Biochemist: The target is a DUF6922 domain-containing protein from unclassified Flavobacteriales, possibly just one domain of it.

Its sequence: MKAVKNINEPLSSIFPKYVFWDCDIDKLSLKNWGDRSFIIQRVLKMADVDFKILVNKLELIFSIEEIKYYANESMEIIGNELIEKLCNRYKMKPSQFPYYKSNLKQSMYA

The starting minibinder: RRRRRMSPSKRKQLEKLRKWLRVAQELLEEMEEEEEEEEERFSKPHSRRDRRRRRRRRRRRRKILEAIREEMRNMKKFLAKNDDQ

This is the structural model for those sequences.
Amino acid sequence: MKAVKNINEPLSSIFPKYVFWDCDIDKLSLKNWGDRSFIIQRVLKMADVDFKILVNKLELIFSIEEIKYYANESMEIIGNELIEKLCNRYKMKPSQFPYYKSNLKQSMYA
Amino acid sequence: RRRRRMSPSKRKQLEKLRKWLRVAQELLEEMEEEEEEEEERFSKPHSRRDRRRRRRRRRRRRKILEAIREEMRNMKKFLAKNDDQ
């Protein structure tokens, strides 16, 4: 169950429109496990630019444990910078992310 | 043809989607390069286990590439509708 408080605000007032550019987030239900999975994965996927803002909002709704679970389940999180921010915040390893390019084509990662 | 002045806030939001597109394109190119290098590396016959493992990896990679391409296509259509019709 959620470790974070129940919210009474519509999801569209919590998250910026560009994150859910392709759907009506207000038709989703936090009681539905599939919808929670979709929301978490989508917010994390789009979080590179507004990282702290977006993860703070996500943590108001979902527990850290649930966020980490869906971050680890996602096949859509791309971009080494985003992955590194997630690993730093949630104490995860880059190897847990299928698209982390540890290949070290030396794209600015140390 | 209708020409609209886009608000600064909306323009900034669309640019965030464009950043995602750039990251996705770079990943797509890297994955295609990796597949090409793997095919060049394996020049002689291999065991059935090795062939099955490579086929599975190639199938998974193809699914991933198609998913990324489809999302990029849809996002580009969305951006085009919001910039210029």

What is the site like?

Structural biologist: It spans helices and loops. The target offers aromatic Tyr18, Trp21 and Tyr99, hydrophobic Met46, Val49 and Ile78, and charged Lys45, Asp48 and Asp50, all faced by two binder helices. Every structure and outcome here is computed, not measured. Each design is compared with the reference, the best so far, initially the starting binder.

Biochemist: Tell me plainly whether swapping lysine 16 to phenylalanine helps or harms binding.

Structural biologist: It harms predicted binding badly. On the binder's first helix, Lys16 lies against the target's Tyr18 and Val49 and forms a salt bridge with Asp50. Phenylalanine cannot pair with that charge, which may be why no reliable pose emerges.

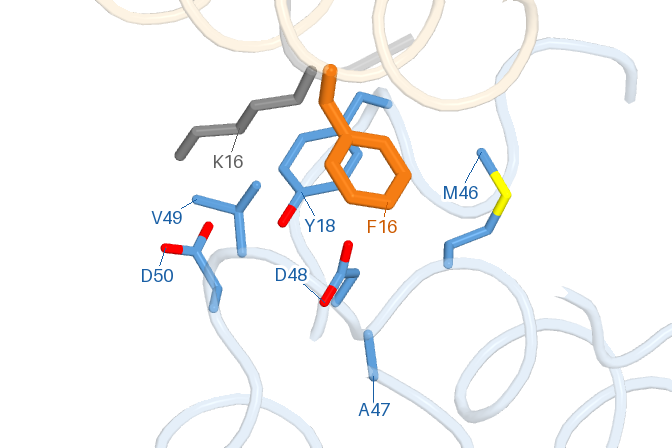
Lysine 16 to phenylalanine near the target's Tyr18, Val49 and Asp50, with the old side chain gray, the new orange and target residues blue. Only one of the repeated predictions is pictured each time, with dashes for its possible hydrogen bonds; only those that persist from model to model count as bonds in the text.

Biochemist: Would methionine 75 to asparagine hurt how the binder sticks?

Structural biologist: Yes, it's predicted to hurt a great deal. Met75, on the second helix, rests against the target's Trp21. Short, polar asparagine is probably a poor cover for that ring, and the binder's placement becomes uncertain.

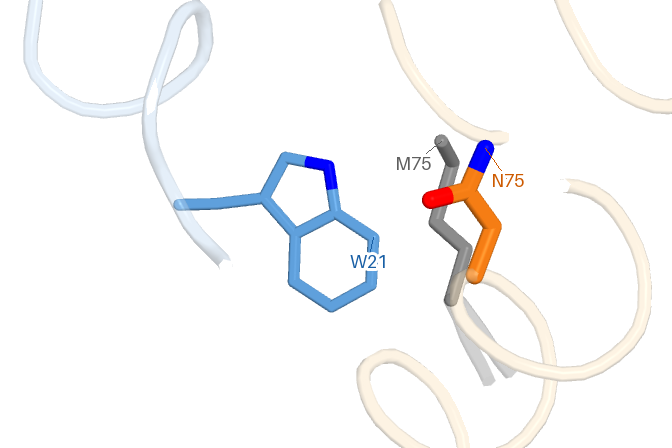
Methionine 75 to asparagine beside the target's Trp21.

Biochemist: How would lysine 16 to leucine, with methionine 75 to phenylalanine, change engagement?

Structural biologist: Modelled engagement weakens sharply, leaving no trustworthy pose. Leucine gives up the charge facing the target's Asp50, while phenylalanine puts a rigid ring by Trp21. Either could be responsible.

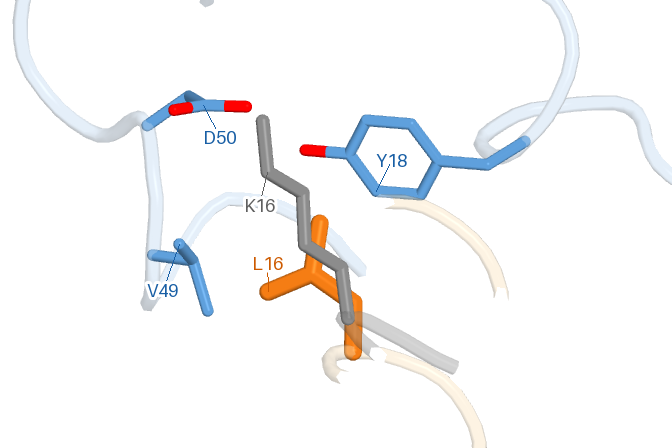
Lysine 16 to leucine, laid onto the earlier pose, by the target's Tyr18, Val49 and Asp50.

Biochemist: Would valine 23 to tyrosine be a step backward?

Structural biologist: Yes, predicted binding worsens greatly. Val23, on the first helix, touches the target's Ile78. The much larger tyrosine may not fit there, though the complex is too uncertain to show a clash.

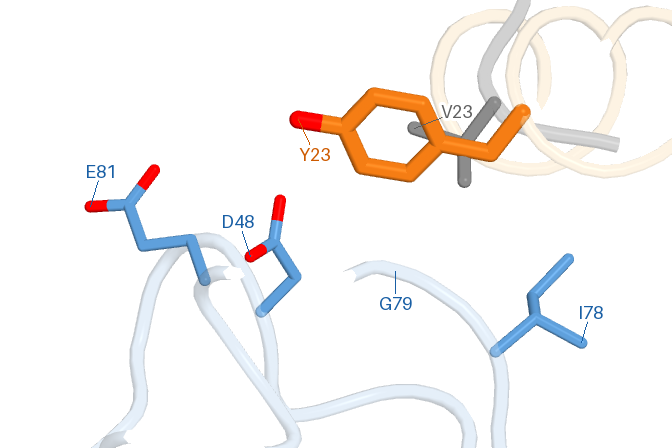
Valine 23 to tyrosine near the target's Asp48, Ile78 and Glu81.

Biochemist: Will lysine 16 to arginine let the binder engage more strongly?

Structural biologist: Yes, more strongly, in the prediction. Arginine keeps lysine's contacts with the target's Tyr18 and Val49 and the salt bridge to Asp50, and now packs against Asp50 too. Its broad, flat guanidinium group probably suits the carboxylate better. This design becomes the reference.

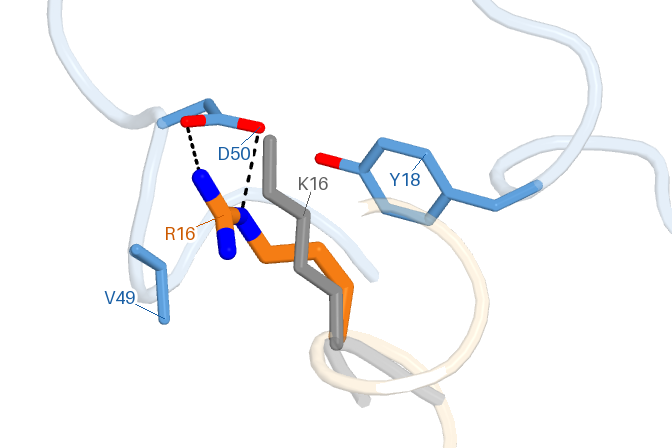
Lysine 16 to arginine with the target's Tyr18, Val49 and Asp50.

Biochemist: Does arginine 16 to histidine help or harm?

Structural biologist: It harms predicted binding. Histidine still touches the target's Tyr18 and Val49, but a hydrogen bond to Asp50 replaces the salt bridge. Being shorter and mostly neutral, it seems a weaker partner for the acid, so Arg16 stays.

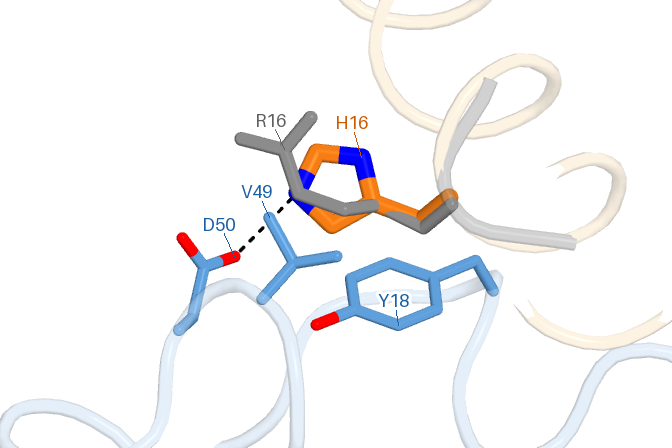
Arginine 16 to histidine facing the target's Tyr18, Val49 and Asp50.

Biochemist: Would asparagine 74 to arginine hurt the binder's hold?

Structural biologist: No, the model suggests no real effect. Asn74, on the second helix, only grazes the target's Trp21. Arginine lies against that ring and adds a salt bridge to Asp22, so the contacts don't explain the lack of gain. The swap isn't kept.

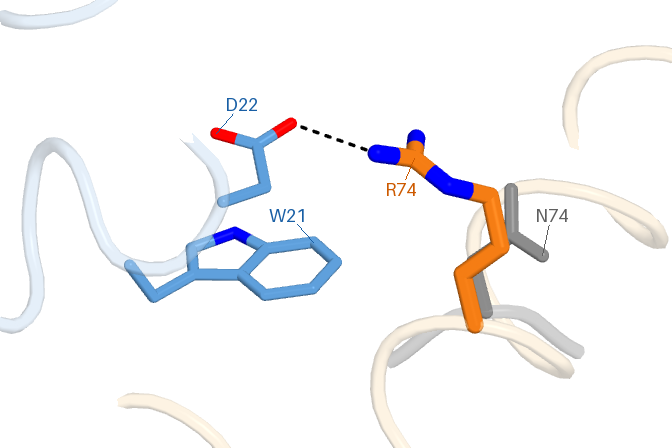
Asparagine 74 to arginine by the target's Trp21 and Asp22.

Biochemist: How would glutamine 13 to tyrosine, plus leucine 27 to asparagine, change engagement?

Structural biologist: It is predicted to weaken severely, with no dependable pose. Both sit on the first helix. In the reference, Gln13 hydrogen-bonds to the backbone of the target's Lys17 and Tyr18, while Leu27 nestles against Ile78 and Tyr99. Losing either the amide or the hydrophobic contact could matter.

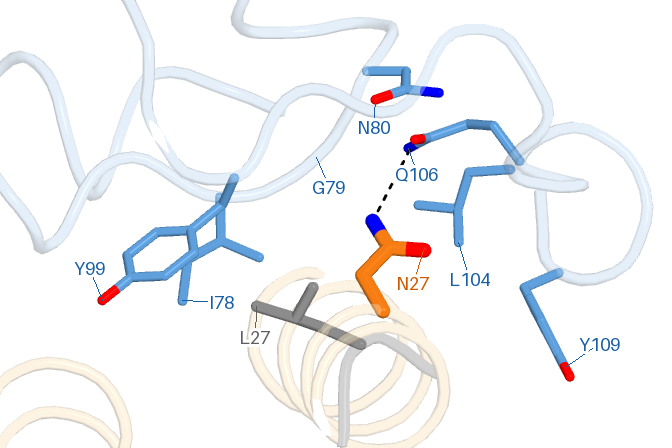
Leucine 27 to asparagine near the target's Ile78, Tyr99 and Leu104.

Biochemist: Is tryptophan 20 to phenylalanine a step backward?

Structural biologist: Yes, a large one by prediction. Trp20 reaches from the first helix across the target's Lys45, Met46 and Ile78. Phenylalanine is aromatic too, but its smaller ring presumably cannot span that surface, and the binder finds no convincing position.

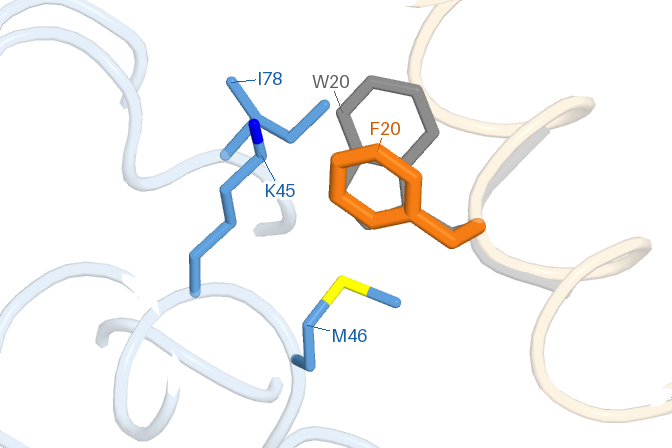
Tryptophan 20 to phenylalanine against the target's Lys45, Met46 and Ile78.

Biochemist: Will tryptophan 20 to phenylalanine together with methionine 75 to valine strengthen engagement?

Structural biologist: No, computed engagement is far weaker, and the pose again unreliable. Valine has less reach than methionine toward the target's Trp21, but the phenylalanine swap is so costly alone that we learn little about valine.

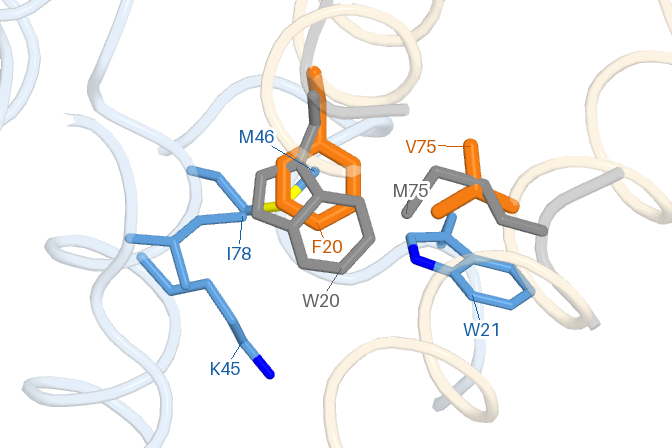
Tryptophan 20 to phenylalanine and methionine 75 to valine, with the target's Trp21, Lys45, Met46 and Ile78.

Biochemist: Plainly, does valine 23 to serine with phenylalanine 78 to tyrosine help or harm?

Structural biologist: It does heavy harm to predicted binding. Serine removes hydrophobic bulk beside the target's Ile78. The binder's Phe78, on the second helix, leans on the target's Trp21, and tyrosine adds a hydroxyl that may be awkward to accommodate. The pose is unresolved, and the effects can't be separated.

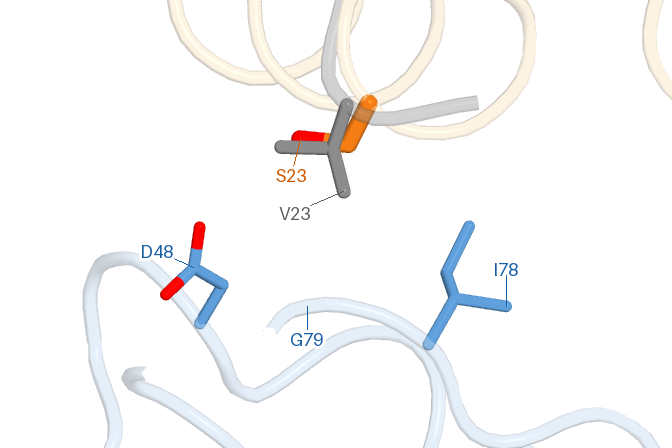
Valine 23 to serine near the target's Asp48, Ile78 and Gly79.

Biochemist: Would glutamine 13 to tyrosine, paired with glutamate 71 to aspartate, hurt?

Structural biologist: Yes, it's expected to hurt considerably, and no clear placement emerges. Glu71, on the second helix, forms a salt bridge with the target's Lys45. Aspartate keeps the charge but may fall short, or tyrosine may disrupt Gln13's bonds to the target backbone.

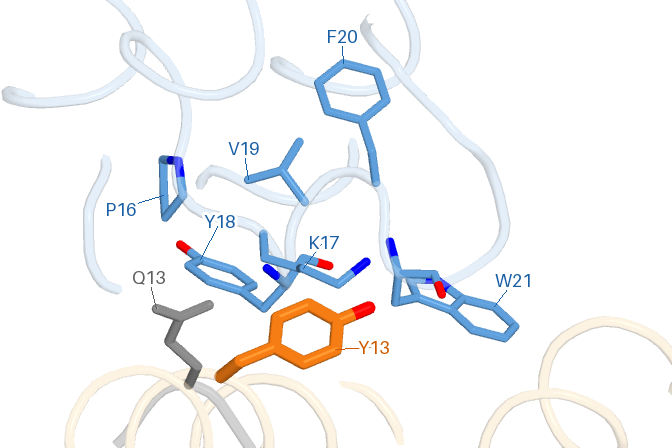
Glutamine 13 to tyrosine, laid onto the earlier pose, by the target's Lys17 and Tyr18.

Biochemist: How would alanine 67 to phenylalanine change engagement?

Structural biologist: It weakens modelled engagement greatly. Ala67, on the second helix, makes no consistent target contact, whereas phenylalanine presses on the target's Glu76. A hydrophobic ring is a poor partner for a carboxylate, but that hardly explains so large a loss.

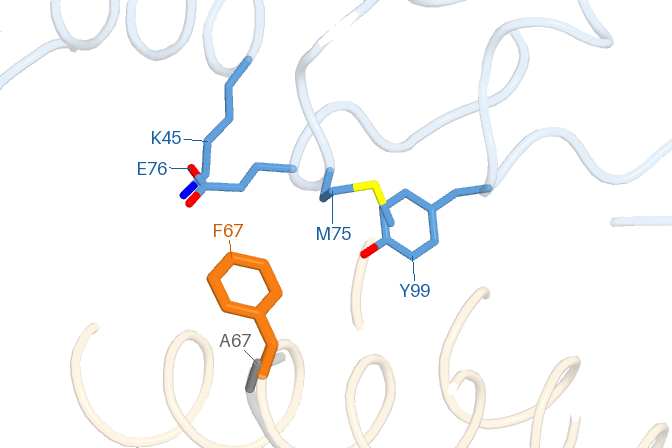
Alanine 67 to phenylalanine near the target's Met75, Glu76 and Tyr99.

Biochemist: Would lysine 19 to valine with glutamate 71 to lysine set the binder back?

Structural biologist: Yes, predicted binding falls steeply, and the pose is in doubt. Lys19, on the first helix, pairs with the target's Asp48, as Glu71 does with the target's Lys45. Valine erases one charge, and the new lysine would face a like charge. Either might be enough.

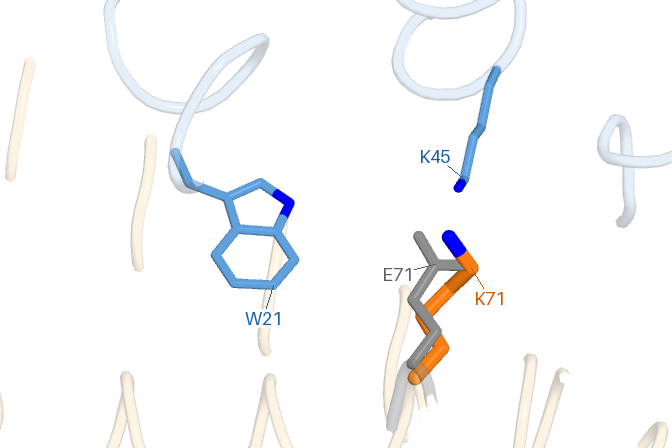
Glutamate 71 to lysine, laid onto the earlier pose, by the target's Trp21 and Lys45.

Biochemist: Will leucine 17 to isoleucine and lysine 19 to tyrosine give stronger engagement?

Structural biologist: No, much weaker in the model, with no credible pose. Leu17, on the first helix, contacts the target's Tyr18 and Trp21. Isoleucine branches closer to the backbone and may fit differently, while tyrosine forfeits the salt bridge to Asp48. Neither is tested alone.

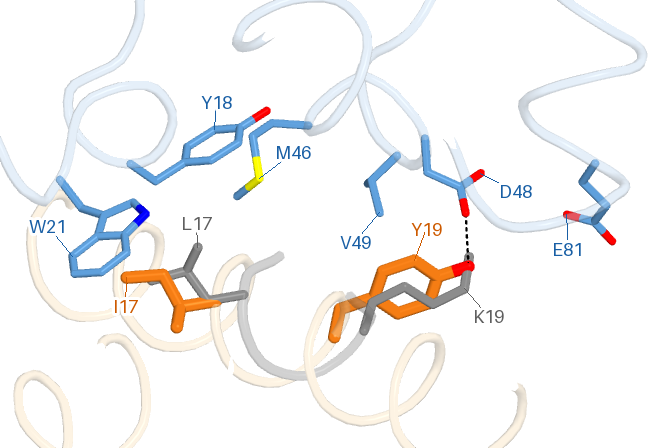
Lysine 19 to tyrosine and leucine 17 to isoleucine, with the target's Tyr18, Trp21 and Asp48.

Biochemist: Tell me whether glutamine 13 to glutamate with leucine 17 to phenylalanine helps or harms.

Structural biologist: It harms predicted binding severely, leaving the complex ill defined. Glutamate lacks glutamine's amide for donating hydrogen bonds to the target backbone, and phenylalanine may crowd the target's Tyr18 and Trp21. The blame could lie with either.

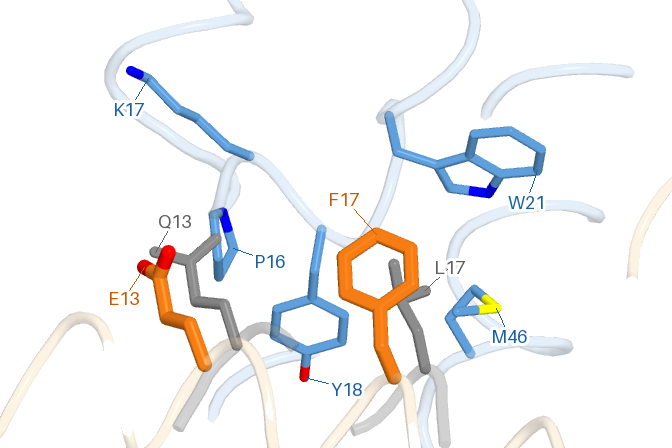
Glutamine 13 to glutamate and leucine 17 to phenylalanine, by the target's Lys17, Tyr18 and Trp21.

Biochemist: Would glutamate 33 to leucine with isoleucine 64 to glutamine hurt?

Structural biologist: No, it's actually predicted to help. Position 33, on the first helix, has no lasting target contact before or after. On the second helix, Gln64 packs against the target's Tyr99 as isoleucine does, and the binder's Met31 now joins it. That extra packing may contribute, but neither swap can be credited alone. Both carry into the new reference.

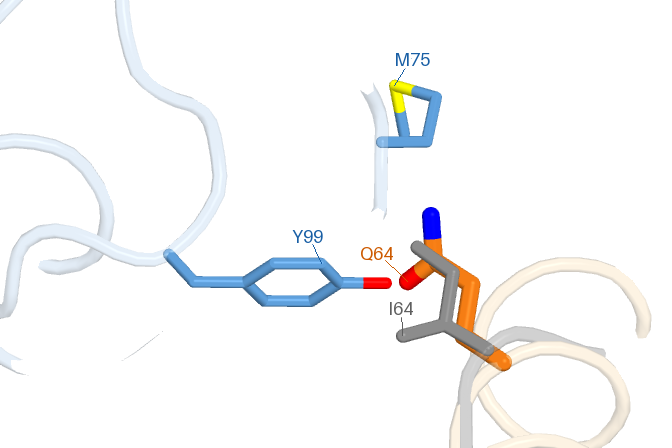
Isoleucine 64 to glutamine beside the target's Met75 and Tyr99.

Biochemist: How would alanine 24 to lysine with glutamine 64 to alanine change engagement?

Structural biologist: Computed engagement weakens greatly. Ala24, on the first helix, just brushes the target's Ile78. Lysine packs there, hydrogen-bonds to the backbone of the target's Lys45 and Ile78, and pairs with Asp48. Ala64 still touches the target's Tyr99 and adds the target's Met75.

But the pose shifts. The binder's Lys19 loses Asp48 and meets Val49, and Trp20 trades its packing on Lys45 and Ile78 for hydrogen bonds to Asp48 and the Lys45 backbone. Those losses probably outweigh the gains, whichever swap causes them.

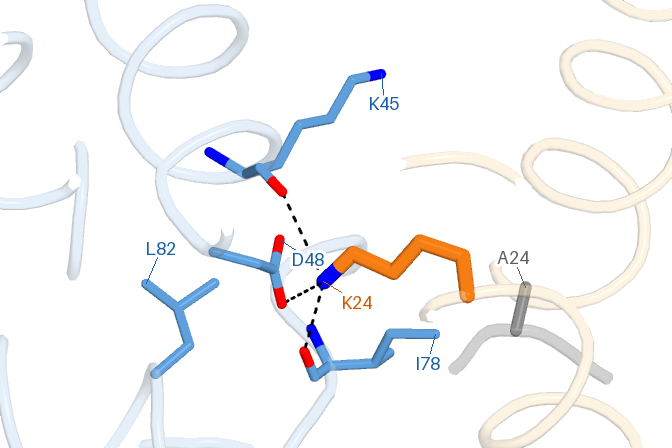
Alanine 24 to lysine among the target's Lys45, Asp48, Ile78 and Leu82.

Biochemist: Which design is best overall?

Structural biologist: The one carrying lysine 16 to arginine, glutamate 33 to leucine and isoleucine 64 to glutamine. Its predicted binding is far better than the starting binder's, and its interface is modelled with confidence.

Its sequence: RRRRRMSPSKRKQLERLRKWLRVAQELLEEMELEEEEEEERFSKPHSRRDRRRRRRRRRRRRKQLEAIREEMRNMKKFLAKNDDQ

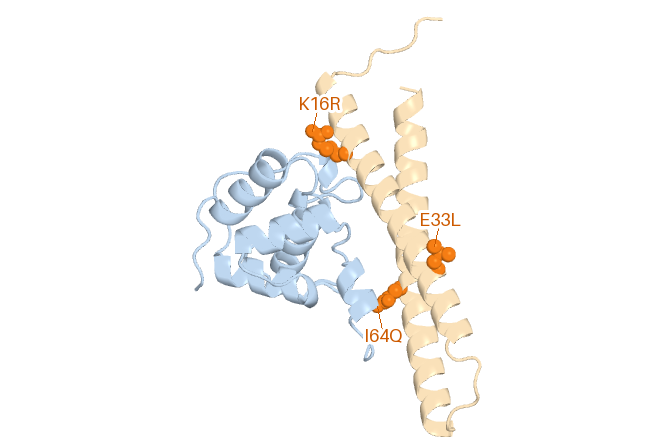
The final complex, target pale blue and binder pale orange, with side chains that differ from the start as orange spheres.

Biochemist: So what does this target want from a binder?

Structural biologist: The predictions favor a long, positive side chain at binder position 16, preferably arginine, facing the target's Asp50. They favor tryptophan at 20 across the target's Lys45, Met46 and Ile78, compact hydrophobic valine at 23 against the target's Ile78, and methionine at 75 on the target's Trp21. Leu33 and Gln64 are favored as a pair, with Gln64 and Met31 on the target's Tyr99.

The evidence for other binder positions is less direct, coming from paired swaps. It suggests keeping Gln13's amide for the target backbone, hydrophobic Leu17, Leu27 and Phe78 for packing, and charged Lys19 and Glu71 opposite the target's Asp48 and Lys45.

The predictions argue against removing the charge at 16, shrinking the ring at 20, placing bulky aromatics at 23 or 67, or putting a short polar residue at 75. Added contacts alone are no sign of improvement, especially when they come at the cost of Trp20's packing.